Reworking a nanobody along the N-terminal helix of a nucleotidyl transferase domain

The starting nanobody lay along the first helix of its target, a polymerase nucleotidyl transferase domain-containing protein from Candidatus Glassbacteria. All structures and binding effects here are model predictions, and experiments might show otherwise.

Target sequence: MDNRIKRVLAELKVKLTQQYGARLQGVYLFGSYARNEADEESDVDILVVLDRVESYSEAINRSSEAISEISLKYGLTISRVFSTDKQWREDPTLFFLNVREEAIPV

Starting nanobody: QVQLVESGGALVQPGGSLRLSCAASGFTSDIYVNRWYRQAPGKEREWVAGMIADDNDKSYEDSVKGRFTISRDDARNTVYLQMNSLKPEDTAVYYCNVWDEEDYWGQGTQVTVSS

The predicted pose of the binder on its target:
Amino acid sequence: MDNRIKRVLAELKVKLTQQYGARLQGVYLFGSYARNEADEESDVDILVVLDRVESYSEAINRSSEAISEISLKYGLTISRVFSTDKQWREDPTLFFLNVREEAIPV
Amino acid sequence: QVQLVESGGALVQPGGSLRLSCAASGFTSDIYVNRWYRQAPGKEREWVAGMIADDNDKSYEDSVKGRFTISRDDARNTVYLQMNSLKPEDTAVYYCNVWDEEDYWGQGTQVTVSS
């Protein structure tokens, strides 16, 4: 993983920790960056695990400022997916099966 | 083999100061993230402070900002947490963490703030 992406992930973790506090159960990198297959056009794909997700749009909105700041600072696109801890551990869909196989904890 | 060894935890009075140390060995990367976490009895482990090793960018949880300082001595490969103006709510086991694509943890050092 190159040094710029390590900085992006480190800053993401700090911002998300500040935004969600005790609700934040984990942050995981997945997708092409986690597989070491990314190019300059690739999104930085993160899974944000919360204790509960009562409104997906609320979760998106709460993180938008932090995501936008880091995106602008580093000139890249950050894509975020929210889930509960139960989904992260147990959801049998292909998406979660694939993420669990490749995810790098942040 | 990566190893982290914490030291410096103690019993101190409210308003006191304490410096925690974390000696690190076995890292091969020149960029990694140093973090401190703490865990009070009956609570989840919570993030306290962090820094990126090569540019000294530092960040703090709001309740410790202005009282705690993370720092690094590259020559000794050691990370410090200077804790000033200690409060009873700072009582916890403090864990050193290094992140470099995976998490590495120390064993923890107990800090108790009590009169």
């Amino acid at each position: 993983m190159d040094n710029r992406i390590k900085r992006v992930l480190a800053e993401l973790k700090v911002k998300l920790t500040q935004q969600y506090g005790a609700r934040l159960q984990g942050v995981y990198l997945f997708g092409s960056y986690a597989r070491n297959e990314a190019d300059e056009e690739s999104d930085v794909d993160i899974l944000v695990v919360l204790d509960r997700v009562e409104s997906y749009s609320e979760a998106i909105n709460r993180s938008s400022e932090a995501i936008s700041e880091i995106s602008l600072k580093y000139g890249l696109t950050i894509s975020r997916v929210f889930s509960t801890d139960k989904q992260w551990r147990e959801d049998p869909t292909l998406f979660f099966l694939n993420v669990r196989e490749e995810a790098i904890p942040v | 083999q990566v190893q982290l060894v914490e030291s410096g935890g103690a019993l101190v009075q409210p308003g006191g100061s304490l410096r925690l140390s974390c000696a690190a060995s076995g890292f091969t990367s020149d960029i990694y993230v140093n973090r401190w976490y703490r865990q009070a009895p009956g609570k989840e482990r919570e993030w306290v402070a962090g820094m990126i090793a090569d540019d000294n960018d530092k960040s703090y949880e709001d309740s410790v900002k202005g009282r705690f300082t993370i720092s690094r001595d590259d020559a000794r490969n050691t990370v410090y947490l200077q804790m000033n103006s200690l409060k009873p709510e700072d009582t916890a086991v403090y864990y050193c963490n290094v992140w470099d694509e995976e998490d590495y943890w120390g064993q923890g050092t107990q800090v108790t703030v009590s009169s």

Numbering is sequential along each chain, rather than by an antibody scheme. The binder's Ser29, Ile31, Asp100 and Glu101 gathered around target Lys6, while its Asp54 and Asp55 paired with Arg7. Trp99 in CDR3 lay between the helix and the target's C-terminal loop. Farther along, binder Val33, Ile52, Ser59 and Trp47 covered the stretch from Ala10 to Thr17. Two like-charge pairs remained: binder Arg35 near target Lys13, and binder Asp57 near target Glu11.

The first variant, D55T, had lower predicted affinity than the start. This CDR2 change removed a salt bridge to target Arg7, and threonine found no steady partner. The binder also shifted, with Trp47 and Ser59 leaving target Val14.

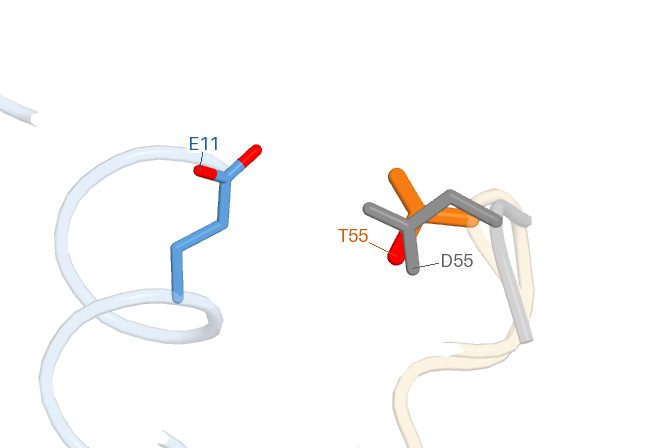
D55T near target Glu11, with the old binder laid onto the new pose, the old side chain gray, the new one orange and target residues blue. Only one of the repeated predictions is pictured each time, with dashes for its possible hydrogen bonds; some don't hold up in repeat predictions, and the text doesn't count them.

S59W/D100W/E101L was expected to be a much weaker binder and gave no reliable pose. It put a bulky ring where Ser59 had met target Val14, and removed both CDR3 acids beside target Lys6. Either crowding or lost charge pairing could have been responsible.

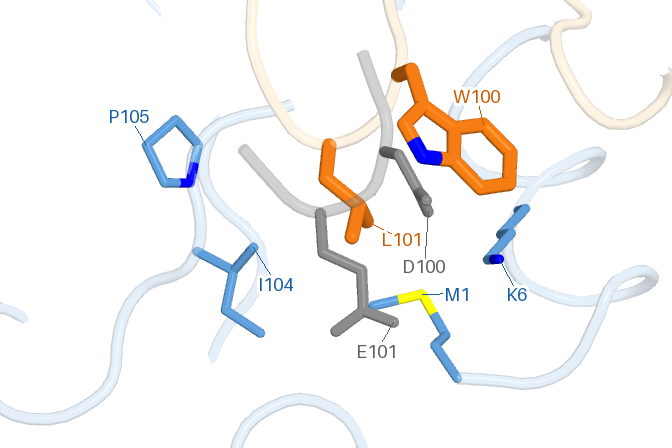
E101L and D100W with target Met1, Lys6, Ile104 and Pro105.

R35I/D55T/D103N was predicted to stabilize the complex and became the running best. In CDR1, Ile35 replaced a positive charge near target Lys13 with packing against Lys13 and Thr17. In CDR3, Asp103 had only grazed target Pro105, whereas Asn103 hydrogen-bonded to Lys13 and the Val106 backbone. Thr55 again gave up the Arg7 salt bridge. Since D55T alone had been unfavorable, the gain probably came from one or both of the other changes.

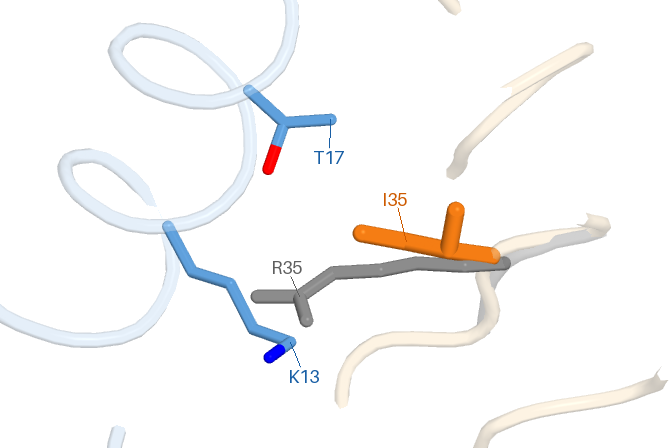
R35I with target Lys13 and Thr17, the old binder laid onto the new pose.

Predicted affinity was lower with D100Q. The neutral amide could not replace the salt bridge to target Lys6, and binder Ser29, Ile31 and Trp99 lost contacts with that lysine too. Asp100 seemed to hold Lys6 in place for its other partners.

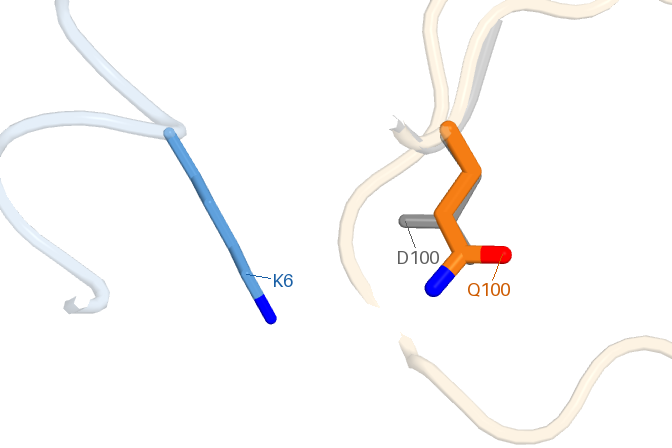
D100Q with target Lys6.

S29A/I31N/I35D was predicted to be severely damaging, and its placement on the target was uncertain. Alanine lacked the hydroxyl that had bonded to target Lys6, while polar residues replaced two isoleucines that had rested on the helix. Their separate costs could not be told apart.

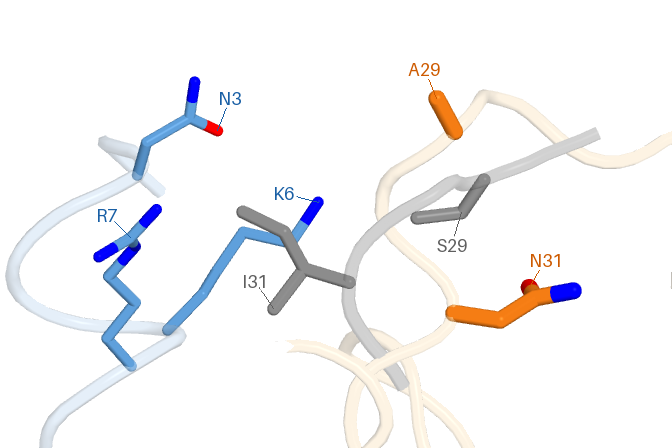
I31N and S29A with target Asn3, Lys6 and Arg7.

S29T left predicted affinity about the same, and serine stayed. Threonine made only glancing contact with target Lys6, suggesting that the serine's hydrogen bond contributed little.

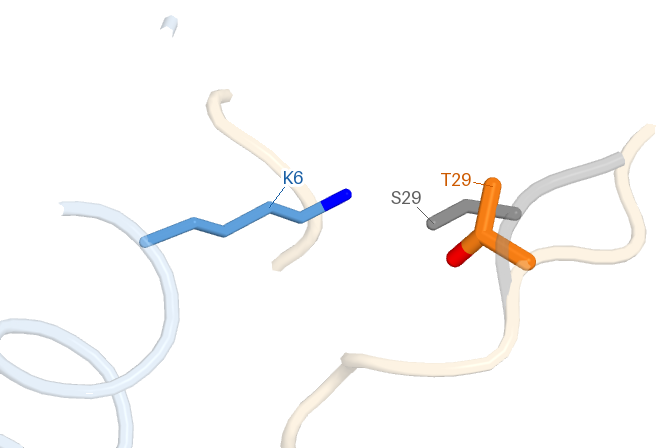
S29T with target Lys6.

K58T was expected to be a stronger binder and became the running best. Neither residue at this CDR2 position touched the target steadily, and binder Trp47 lost its packing on target Gly21, so the contacts did not explain the gain.

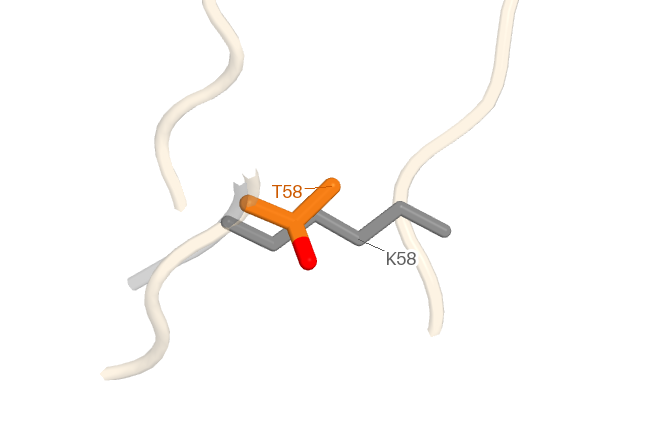
K58T, with no target residue close enough to be drawn.

I31Y/V33R/D100N was predicted to destabilize the complex greatly, with no dependable pose. Tyrosine added bulk by the start of the helix, arginine brought a long positive side chain to where valine had met target Ala10 and Lys13, and asparagine removed a charge partner for Lys6. Any of these might have hurt.

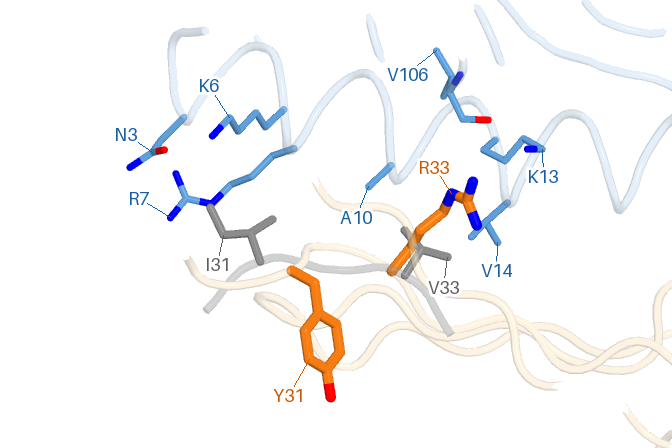
V33R and I31Y with target residues including Lys6, Arg7, Ala10 and Lys13.

With I31D, predicted affinity was far lower. Isoleucine had packed against target Asn3, Lys6 and Arg7, with a backbone hydrogen bond to Lys6. Aspartate kept the Lys6 packing and formed a salt bridge to Arg7, but lost the rest. Despite the positive surroundings, this position apparently needed nonpolar surface more than charge.

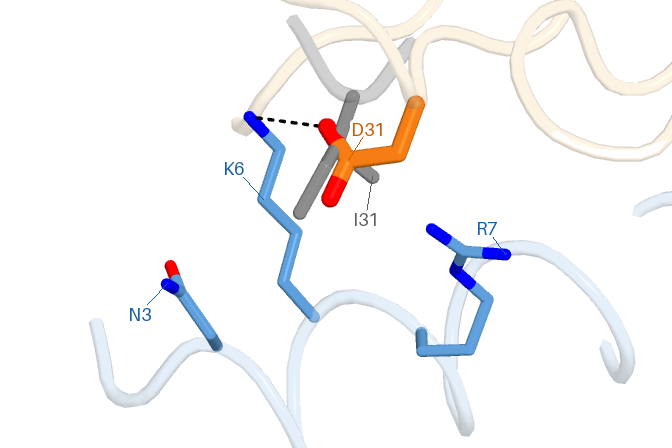
I31D with target Asn3, Lys6 and Arg7.

I52K/S59L/W99I was expected to be a far weaker binder, and could not be placed with confidence. Lysine put a charge where Ile52 had covered target Ala10, Glu11 and Val14, and leucine replaced a lightly engaged serine. Trp99 had spanned target Lys6, Leu9, Ala10, Lys13 and Val106 and hydrogen-bonded to the Pro105 backbone. Isoleucine has neither that reach nor the ring NH, making it a likely but unproven culprit.

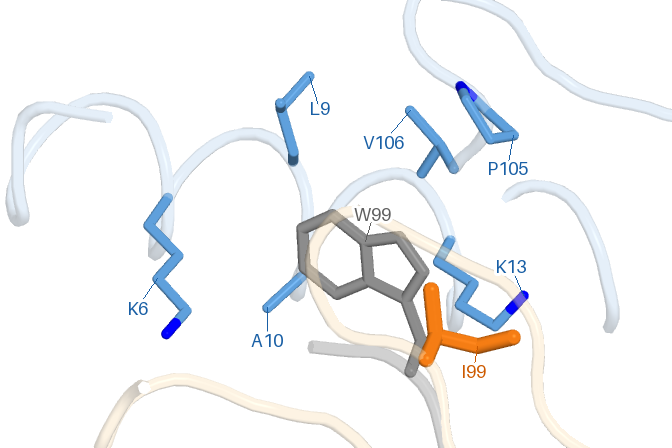
W99I with target Lys6, Leu9, Ala10, Lys13, Pro105 and Val106, the variant laid onto the earlier design's pose.

S29Q/D54E/N97D had lower predicted affinity. Gln29 lost the hydrogen bond to target Lys6, but Glu54 kept the Arg7 salt bridge and added packing, and Asp97 turned a faint contact with target Lys13 into a salt bridge. The contacts offered no clear reason for the decline.

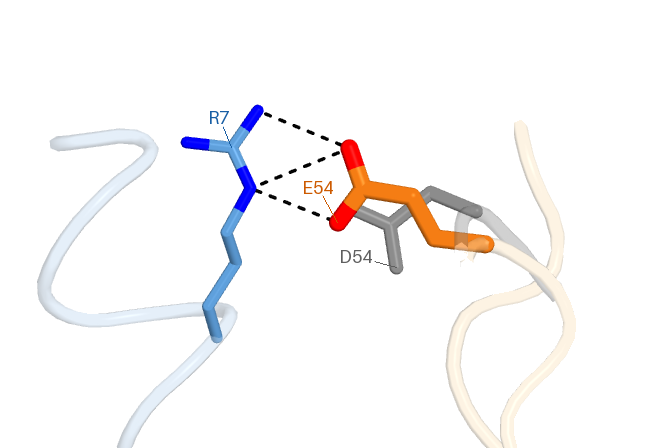
D54E with target Arg7.

S59I was predicted to be advantageous and became the running best. Serine had only brushed target Val14 and Gln18, whereas isoleucine packed against both, and binder Trp47 regained Gly21. A branched nonpolar side chain seemed to fill spare room over the helix.

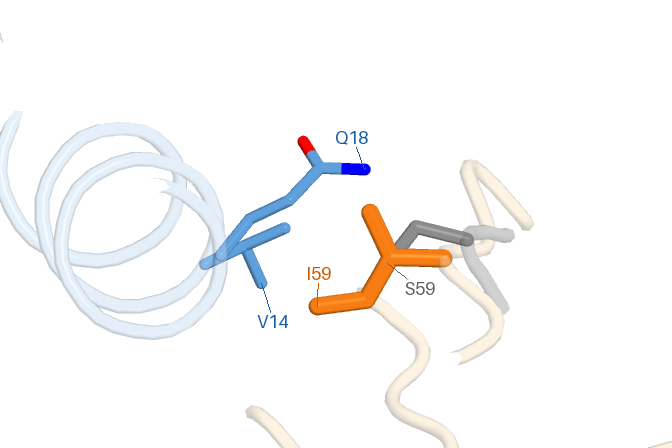
S59I with target Val14 and Gln18.

N103D, restoring the original residue, was expected to be a weaker binder. Aspartate formed a salt bridge with target Lys13 but lost the hydrogen bond to the Val106 backbone. An amide can both donate and accept hydrogen bonds, which probably let Asn103 link the helix and loop as a carboxylate could not.

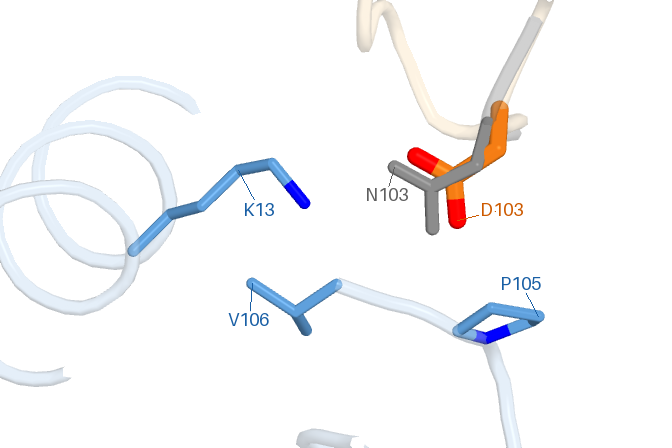
N103D with target Lys13, Pro105 and Val106.

Predicted affinity was much lower for T55D/I59S/N103D. Salt bridges formed from Asp55 to target Arg7 and from Asp103 to Lys13, but the Val106 bond disappeared, position 59 left Val14, and binder Ile35 left Thr17. The drop exceeded that of N103D alone, consistent with also undoing the packing gained at 59.

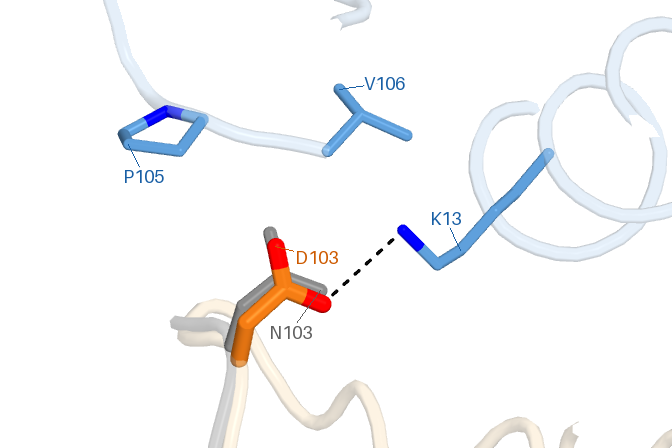
N103D in the triple variant, with target Lys13, Pro105 and Val106.

N103P was predicted to be highly damaging. Proline packed on target Pro105 but made neither of the asparagine's hydrogen bonds, and its rigid ring may also have strained CDR3.

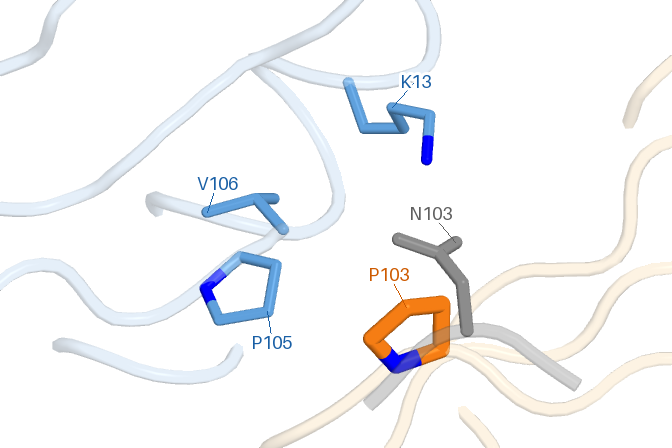
N103P with target Lys13, Pro105 and Val106.

I31T/E101F/N103D was predicted to destabilize the complex markedly. Thr31 lost steady contact with the helix, and Asp103 again lacked the Val106 bond. Phe101 added packing on target Leu9 but surrendered the glutamate's salt bridge to Lys6, which also lost binder Ser29 and Trp99. The cluster around that lysine appeared to have unravelled.

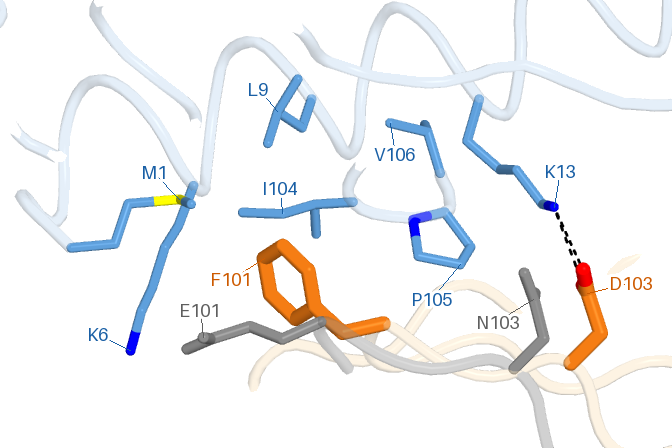
E101F and N103D with target residues including Met1, Lys6, Leu9, Lys13 and Val106.

For N103K, predicted affinity was far lower. The pose shifted, with Lys103 bonding to the target's Leu24 backbone instead of Lys13 and Val106, while binder Ser29 and Ile31 lost their hydrogen bonds to Lys6. A long, positive side chain was presumably a poor fit beside Lys13.

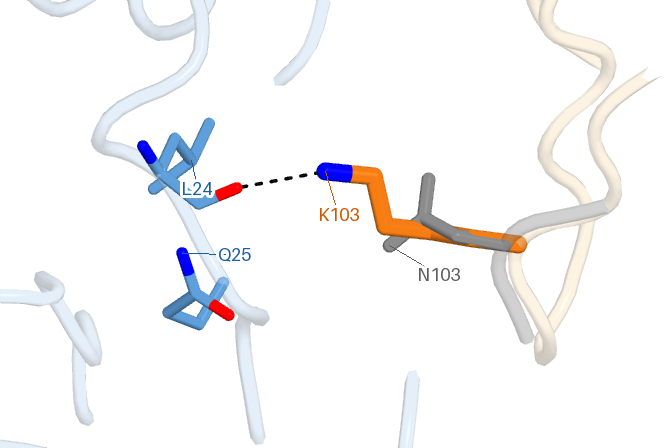
N103K with target Leu24 and Gln25, the old binder laid onto the new pose.

E101D was predicted to be tolerated, with no clear gain, so glutamate stayed. The shorter acid lost packing on target Met1 but kept its packing and salt bridge with Lys6, suggesting that side-chain length mattered little here.

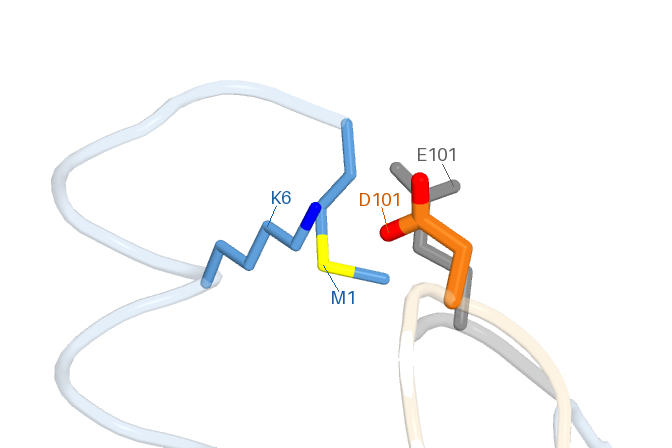
E101D with target Met1 and Lys6.

V33D was expected to be a much weaker binder. Valine had sat on target Ala10 and Lys13. Aspartate kept Ala10 and reached Arg7, Val14 and the Glu11 backbone, but binder Ser29 and Ile31 lost their bonds to Lys6, and binder Asp54 came near the like-charged Glu11. A charge on this nonpolar patch seemed to pull the interface out of register.

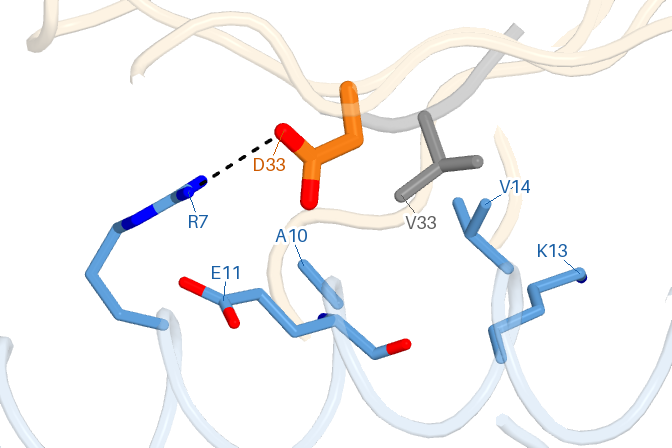
V33D with target Arg7, Ala10, Glu11, Lys13 and Val14.

The best design overall was therefore the S59I variant, carrying R35I/D55T/K58T/S59I/D103N relative to the start. Its predicted affinity was far higher than the starting nanobody's, and its interface was modelled with confidence.

Final nanobody: QVQLVESGGALVQPGGSLRLSCAASGFTSDIYVNIWYRQAPGKEREWVAGMIADTNDTIYEDSVKGRFTISRDDARNTVYLQMNSLKPEDTAVYYCNVWDEENYWGQGTQVTVSS

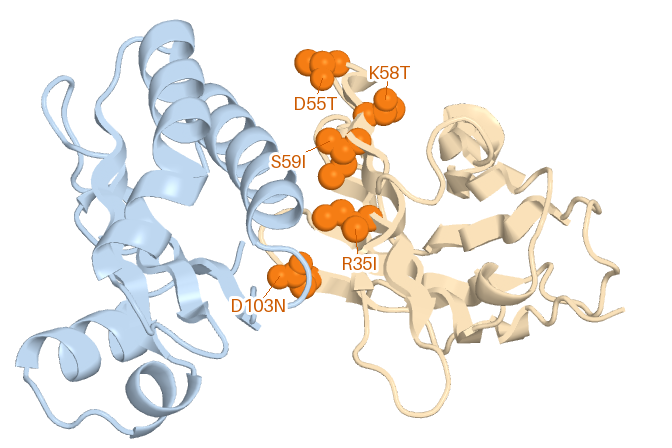
The whole final complex, with the target pale blue, the binder pale orange and side chains that differ from the start as orange spheres.

Taken together, the predictions favor a binder that surrounds target Lys6 with Asp100, an acid of either length at 101 and nonpolar Ile31, while Asp54 pairs with Arg7. Along the helix from Ala10 to Gln18, they favor branched nonpolar residues at binder positions 33, 35, 52 and 59, flanked by Trp47. Trp99 and Asn103 tie that helix to the target's C-terminal loop, and asparagine outperformed every alternative tried at 103. Threonine was preferred to lysine at 58, for unclear reasons. The support for Ile35, Ile52, Asp54, Trp47 and Trp99 rests on contacts and, at most, combined changes.

The predictions argue against neutralizing Asp100, placing acids at 31 or 33, or putting aspartate, lysine or proline at 103. Although this face of the target is rich in positive residues, new salt bridges repeatedly failed to make up for lost packing or hydrogen bonds.